# Changing a minibinder against ribosome-binding factor A

The target is ribosome-binding factor A from Gammaproteobacteria: MAREFSRTDRVAQQVHKEVASILQNEYKHRVGDMPLITVSDVDVSRDLAHAKIFVTIYNSTEEEGKVQIKQLAEYKKFIRSILAKRLRMRSVPDLHFFEDKSIIEGMRISNLVSQTIAKDESKRDQDDSQEQE

The starting minibinder: EEELRRRIFDFLRENRGVFREDIDFRDLDVFEFPILPDIRGFRVIVDGNRVLRLAVDRNANVFVRDRDGNLLGPFRDPDLFRVAFEQ

Predicted structure:
């Protein structure tokens, strides 16, 4: 028996793909000077009426992140209108934007741990084959 | 692409205690997407059912996000890094 994705999973993947494109190609052009914003997760409600869009904001302070989320919310009708054309759905979910800090924070912690481990070993074998790339 | 899918498969098997104890992967669907210039993301559907979200950074750290947004890891995987960034 063939396994089929749930409808919410399919919608979430489509919304993820299209919103990511819209932020880079349409939203960025409209608002101009902004930090890099990417979509890192999408969660769609069971009734398909709401989509939580989790975005990662590169190289931003906590305050800048809040400003960027507010700006996204101001443009959600613009973003949703483009999404509606791309999804070809009769009912497109309402968009809710949230900042996802976990990936950047996880990276920061991992870099600190990696540096600490290297110092504790006091040994770094860098036998890189530094030819060719 | 096939090498990437293979390495993700191996990563999941090597860490099966975190994901599923008795995983015998037959079908992996991988959707690759950029998160940041130095971070590559993957949405992985295992056997048409279980969805995992992975992120790989340039320090060969692999993070796995559960459905509640909790970030598991890091898991260090130099081979997955190589396939994801250097091909």

Every structure and every verdict on binding here comes from computation rather than experiment.

1. R43Y replaces a binder arginine that forms a salt bridge with target D9. The predicted call: no difference. The tyrosine variant cannot be placed reliably on the target, so it is unclear whether anything makes up for the missing charge. The starting sequence remains the working design.

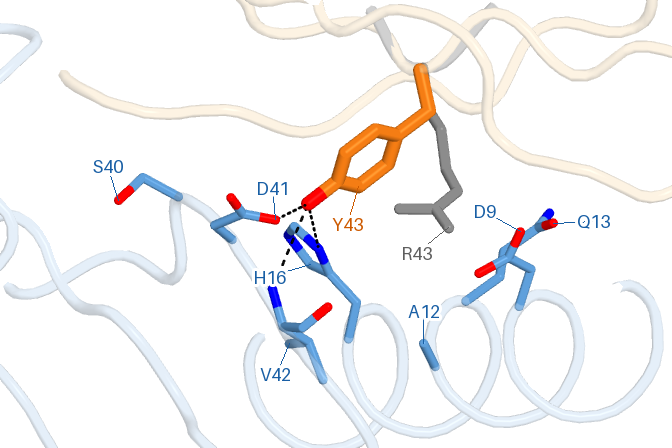
R43Y near target D9, H16 and D41, with the old side chain gray, the new one orange and the target's residues blue. These views use one predicted model apiece and draw its polar contacts as dashes; the text counts only contacts that most of the models share.

2. F33S/P34E/R43E alters the binder's first two strands. F33 rests against target H16 and S40, P34 grazes target T38 and V39, and R43 pairs with target D9. Here's my read on the prediction: probably a loss in affinity, so the changes are dropped. No dependable pose emerges, but serine gives up an aromatic surface, and glutamate at 43 may repel the target's aspartate.

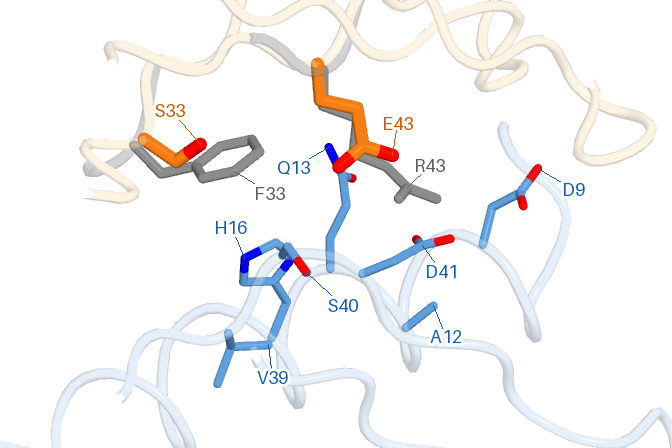
R43E and F33S overlaid on the earlier pose, near target D9, H16 and S40.

3. P37L changes a binder loop proline that sits against target L36. In the model it probably impairs binding, and proline stays. The leucine's contacts are uncertain. Since leucine is also nonpolar, the cost may lie in losing the backbone restraint that proline gives the loop.

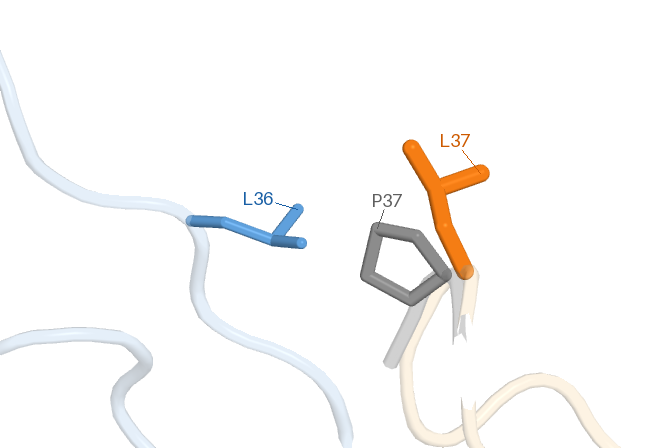
P37L overlaid on the earlier pose, beside target L36.

4. I35T/D57N/N59S touches separate parts of the interface. Binder I35 makes a backbone hydrogen bond to target T38 and lies against target T56 and I103. Binder D57 contacts target M107, while N59 hydrogen-bonds to target N111. The computed call: worse, and none is kept. There is no clear bound arrangement to inspect, though threonine offers less nonpolar surface and serine may be too short to reach the asparagine's partner.

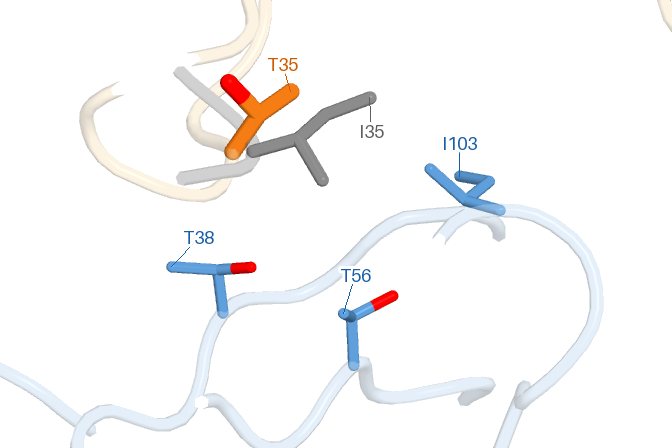
I35T overlaid on the earlier pose, with target T38, T56 and I103.

5. I35G/I39Y replaces binder isoleucines that both touch target I103, with I39 also meeting target M107. My read is a probable loss in predicted affinity, leaving the working design as it is. The new contacts are unresolved. Glycine removes a side chain and can loosen a strand, while tyrosine may crowd the target helix; either could be responsible.

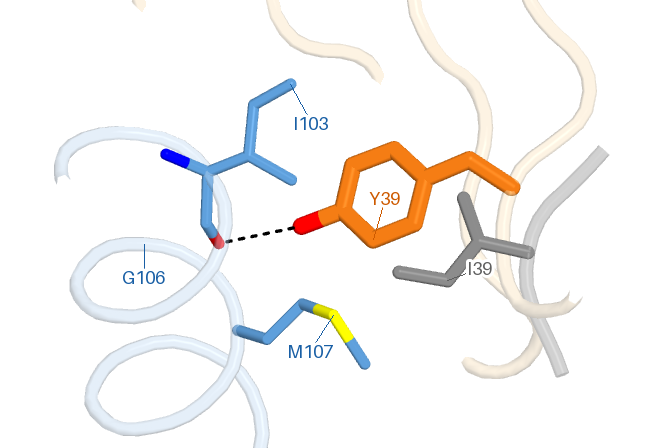
I39Y with target I103, G106 and M107.

6. N61H changes an asparagine on the binder's fourth strand that only brushes target S110 and N111. It probably improves binding, by the prediction, and enters the working design. The histidine hydrogen-bonds to target S110 and lies against S110 and V113, suggesting that a larger polar ring suits this stretch of helix. The binder also shifts: its D57 and N59 gain hydrogen bonds to target S110, while its I35 loses the backbone bond to target T38.

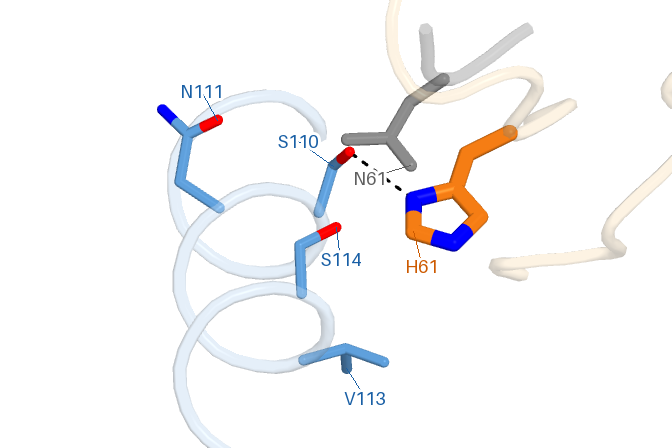
N61H with target S110, N111, V113 and S114.

7. I35N/R53N/H61S puts small polar residues on three binder strands. I35 currently touches target S40 and I103, R53 forms salt bridges with target D41 and D43, and H61 engages target S110 and V113. The predicted call: far worse, so the set is discarded. No trustworthy pose results. Giving up nonpolar contact, charge pairing and the histidine ring together may leave too little to hold the binder in place.

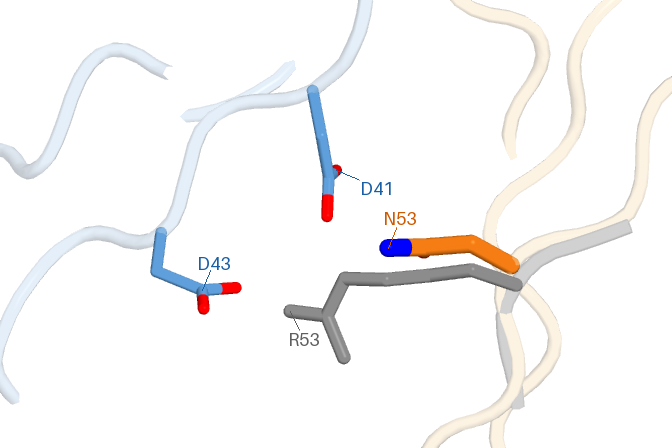
R53N overlaid on the earlier pose, with target D41 and D43.

8. F31M/F63L/E86D replaces two binder rings and shortens a loop residue. F31 now lies against target D9, F63 meets target G106, I109 and S110, and E86 has no lasting contact. Here's my read: probably a gain in modelled affinity, and all three are carried forward. M31 settles against target Q13, H16 and K17, and L63 against target I103, G106 and M107, while D86 stays uninvolved. As the pose moves, binder I35 regains its bond to target T38, though hydrogen bonds to target S110 are lost. The slimmer side chains may fit the helices better, but neither is tested alone.

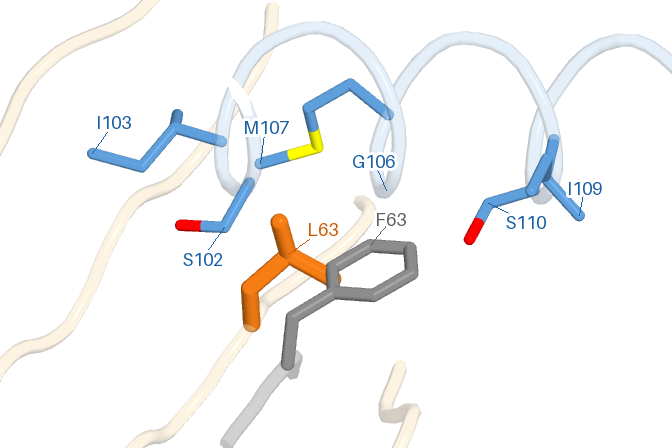
F63L with target I103, G106, M107, I109 and S110.

9. P34Q/R43Y revisits two binder positions. P34 still skims target T38 and V39, while R43 now forms salt bridges with target D9 and D41 and bonds to the backbone of target V42. The pair probably improves computed binding and joins the working design. Q34 remains marginal, but Y43 leans on target H16 and hydrogen-bonds to H16 and D41. The binder repositions, its D47, G48 and R50 gaining backbone hydrogen bonds to target S6, Q13 and D9 respectively, while its R53 leaves target D41. R43Y alone is neutral in trial 1, so the gain may depend on Q34, on the intervening changes, or on both.

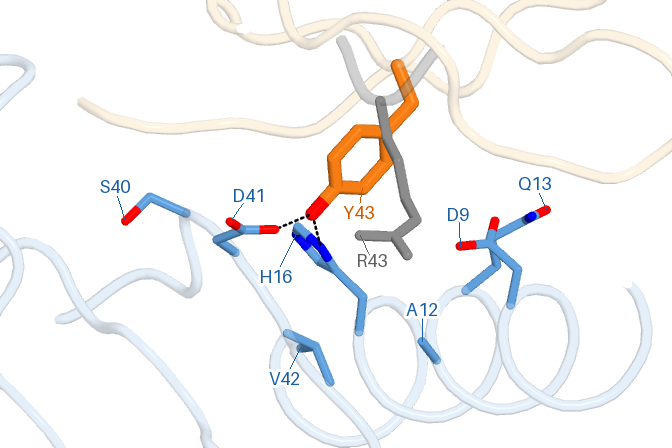
R43Y with target D9, H16, D41 and V42.

10. I45H/D57M changes binder I45, which touches target Q13, and binder D57, which contacts target M107 and hydrogen-bonds to N111. The modelled call: far worse, and neither is kept. H45 meets target F5 and bonds to D9, while M57 keeps only the contact with target M107. In the altered pose, binder M31 leaves target H16 and K17, and binder I35 loses its bond to target T38. The new contacts apparently fail to repay those losses.

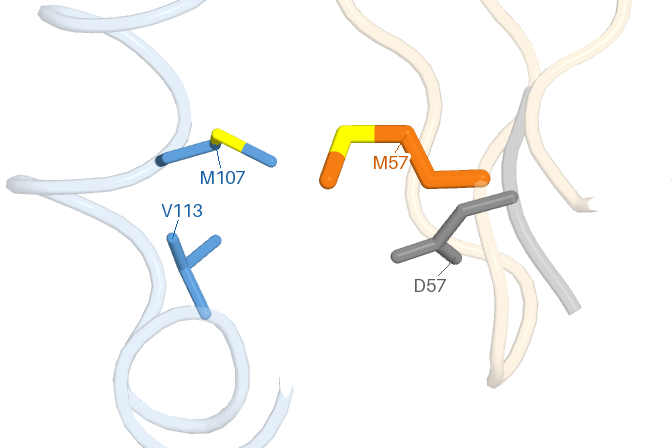
D57M with target M107 and V113, the old binder overlaid on the new pose.

11. L36V/D57W/L63Y shrinks one binder side chain and enlarges two. L36 nestles against target T56, Y58 and I104, D57 meets target M107 and N111, and L63 covers target I103, G106 and M107. My read on this set: probably a large loss in predicted affinity, so it is dropped. The model finds no convincing placement. Two bulky rings may compete for space around target M107, and valine may fall short of the leucine's partners.

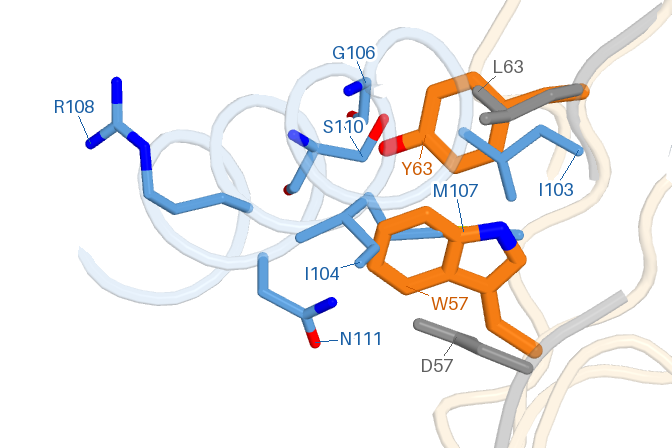
L63Y and D57W overlaid on the earlier pose, with target I103, G106, M107 and N111.

12. V83I slightly enlarges a residue in the binder's second helix that has no persistent contact with the target. It probably makes no difference to predicted binding, and valine stays. Isoleucine does not engage the target either, as one would expect of a conservative change away from the interface.

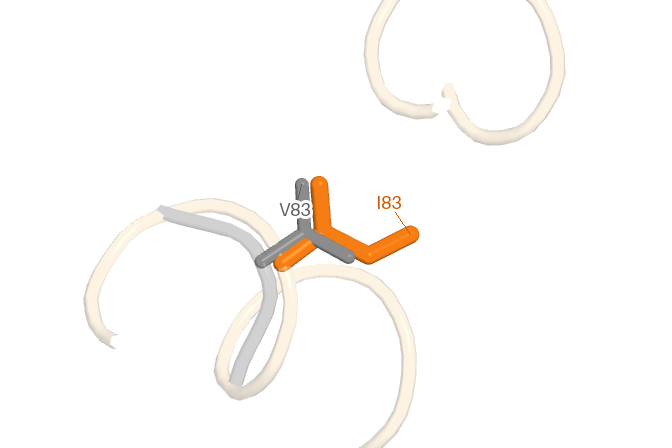
V83I, with no target residue near enough to be drawn.

13. L63F/P74N restores phenylalanine where binder L63 meets target I103, G106 and M107, and replaces a loop proline that grazes target S110. The computed call: far worse, and the working design stands. The new contacts cannot be assigned. Earlier designs accommodate F63, so the ring may suit the current pose less well, or losing the proline may disturb its loop.

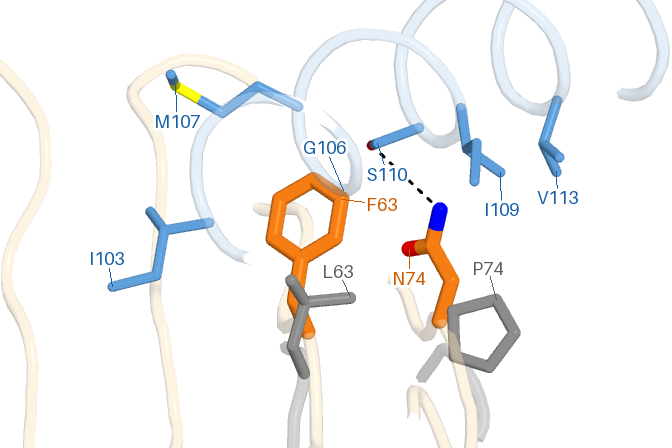
L63F and P74N with target I103, G106, M107 and S110.

14. F33I/I39M/D47L changes binder F33, which lies against target H16 and S40, and I39, which meets target I103 and M107, along with D47, which makes a backbone hydrogen bond to target S6. I read the prediction as a probable steep loss in affinity, and none is retained. Without a reliable pose the cause stays open. The first two changes remain nonpolar, so shape may matter there, but the loop change could also be responsible.

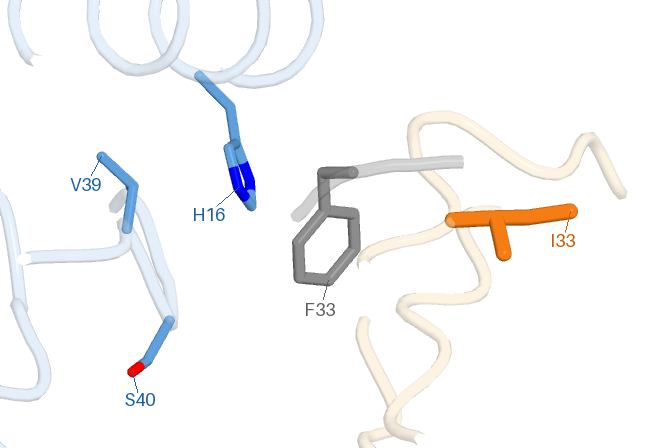
F33I with target H16, V39 and S40.

15. M31F/N59D changes binder M31, which spans target Q13, H16 and K17, and binder N59, which hydrogen-bonds to target N111. The pair probably impairs modelled binding and is set aside. F31 keeps target H16 and K17 but misses Q13, D59 hardly reaches target N111, and binder Y43 loses its hydrogen bond to target H16. A rigid ring may follow this surface less well than methionine, and aspartate lacks asparagine's side-chain hydrogen-bond donor.

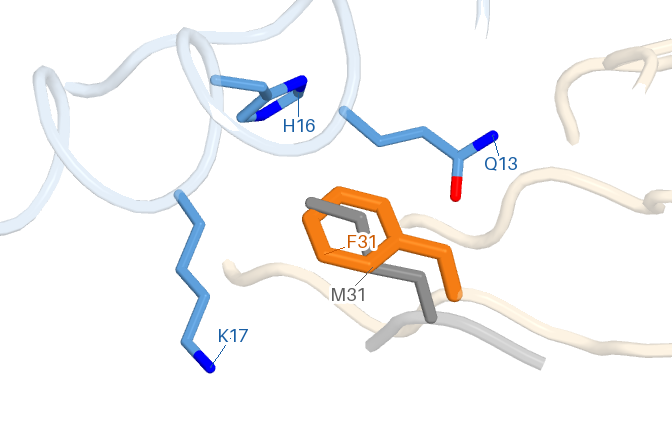
M31F with target Q13, H16 and K17.

16. Y43W/A55L/R65K runs across three binder strands. Y43 hydrogen-bonds to target H16 and D41, A55 lightly touches target I103 and M107, and R65 forms a salt bridge with target D41. The predicted call: far worse, so all are dropped. W43 rests on target D41 without the tyrosine's hydrogen bonds, L55 meets target I103, and K65 bonds to target S102 instead. Binder R53 trades target D100 and I103 for D41, and binder D47 loses its bond to target S6. Disruption of this polar network plausibly outweighs the added packing.

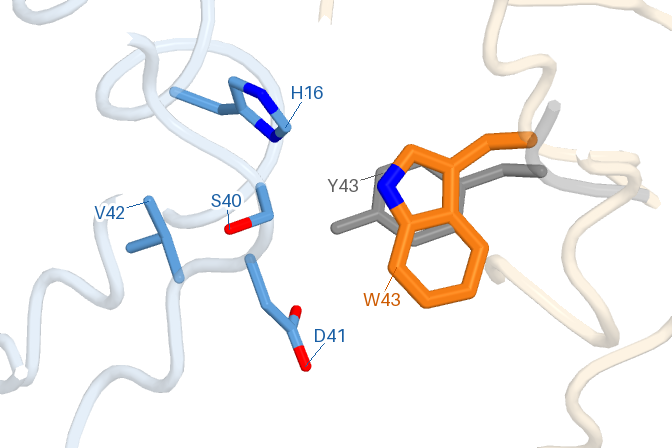
Y43W with target H16, S40, D41 and V42.

17. I35Y/I39F/L63R replaces aliphatic binder residues that all touch target I103, the latter two also meeting target M107. Here's my read: probably a large drop in computed affinity, and the working design is unchanged. The bound arrangement is uncertain. The rings may overfill this patch, and arginine would bring a charge onto a largely nonpolar surface.

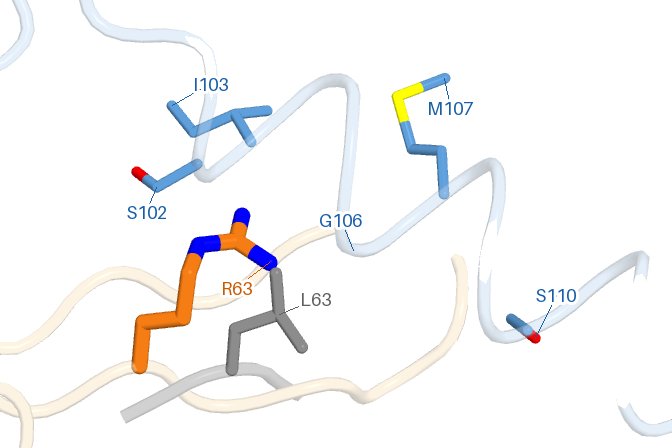
L63R with target I103, G106 and M107.

18. M31N/D47T/R50Q alters the binder where it faces the target's first helix. M31 lies along target Q13, H16 and K17, and D47 has its backbone bond to target S6. R50 forms salt bridges with target D9 and D41, touches Q13 and bonds to the backbone of V42. By the prediction, the set probably impairs binding severely and is discarded. No pose is dependable, but glutamine cannot replace the arginine's charge, and asparagine offers less reach and nonpolar surface than methionine.

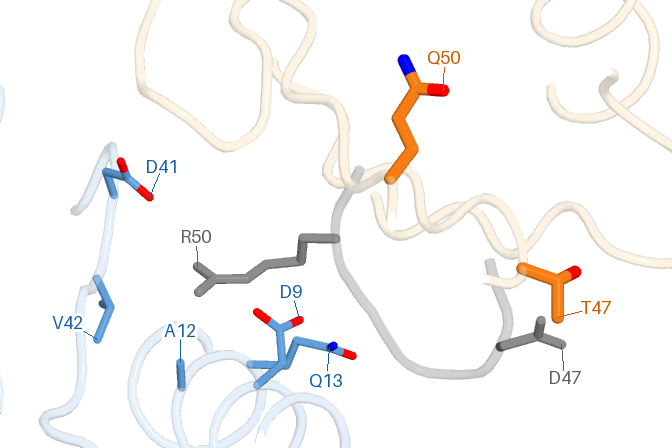
R50Q and D47T overlaid on the earlier pose, with target D9, Q13, D41 and V42.

19. I35Q/R53H/A55N changes binder residues around target I103. I35 also contacts target T38 and T56, R53 pairs with target D100 and bonds to the backbone of S40, and A55 makes only glancing contact. The modelled call: far worse, and none is kept. Q35 retains the backbone bond and adds hydrogen bonds to target T38, S40 and T56, N55 meets target I103, and H53 scarcely touches the target. Binder F33, D47 and H61 lose interactions with target S40, S6 and S110 respectively. The added hydrogen bonds may not cover the cost of burying polar groups and losing the salt bridge.

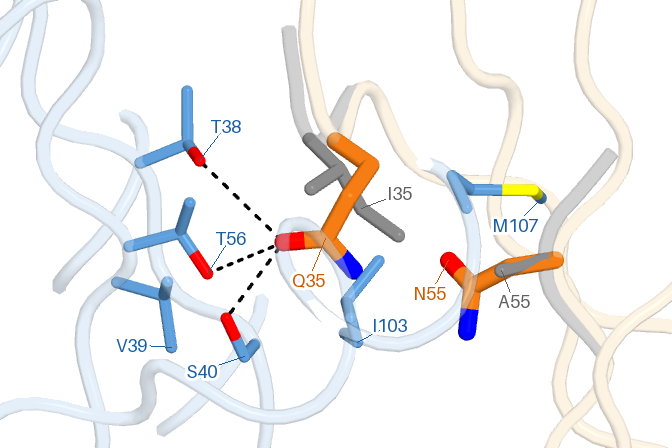
I35Q and A55N with target T38, S40, T56 and I103.

The best design overall is the working design from trial 9, carrying F31M/P34Q/R43Y/N61H/F63L/E86D. It is predicted to bind far better than the start, and its interface is modelled with confidence.

Its sequence: EEELRRRIFDFLRENRGVFREDIDFRDLDVMEFQILPDIRGFYVIVDGNRVLRLAVDRNAHVLVRDRDGNLLGPFRDPDLFRVAFDQ

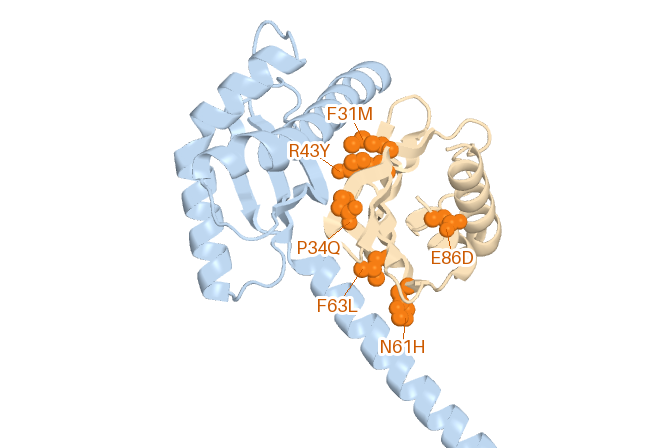
The whole final complex, with the target pale blue, the binder pale orange and the side chains that differ from the start as orange spheres.

Against this target, the predictions favor moderately sized aliphatic side chains around target I103 and M107, supplied by binder I35, I39 and L63. I35 also makes a backbone bond to target T38, and neighboring binder L36 covers target T56, Y58 and I104. At binder position 37, proline is preferred to leucine. Around target H16, the favored combination is a flexible M31, an aromatic F33 and a Y43 that can both pack and hydrogen-bond.

The predictions also favor positive charge opposite the target's aspartates: binder R50 pairs with target D9 and D41, R53 with target D100, and R65 with target D41. The binder's turn at 47 to 50 adds backbone hydrogen bonds to the target's first helix. Polar binder residues D57, N59 and H61 suit the region from target S110 to S114, with N61H the only predicted gain traced to a single change. Binder positions 83 and 86 make no steady contact.

The designs with the best predicted binding avoid polar residues or glycine at 35, extra bulk at 39, 57 and 63, and loss of the arginines at 50 and 53. Most of that evidence comes from combined changes, so it supports the overall pattern more firmly than any one substitution.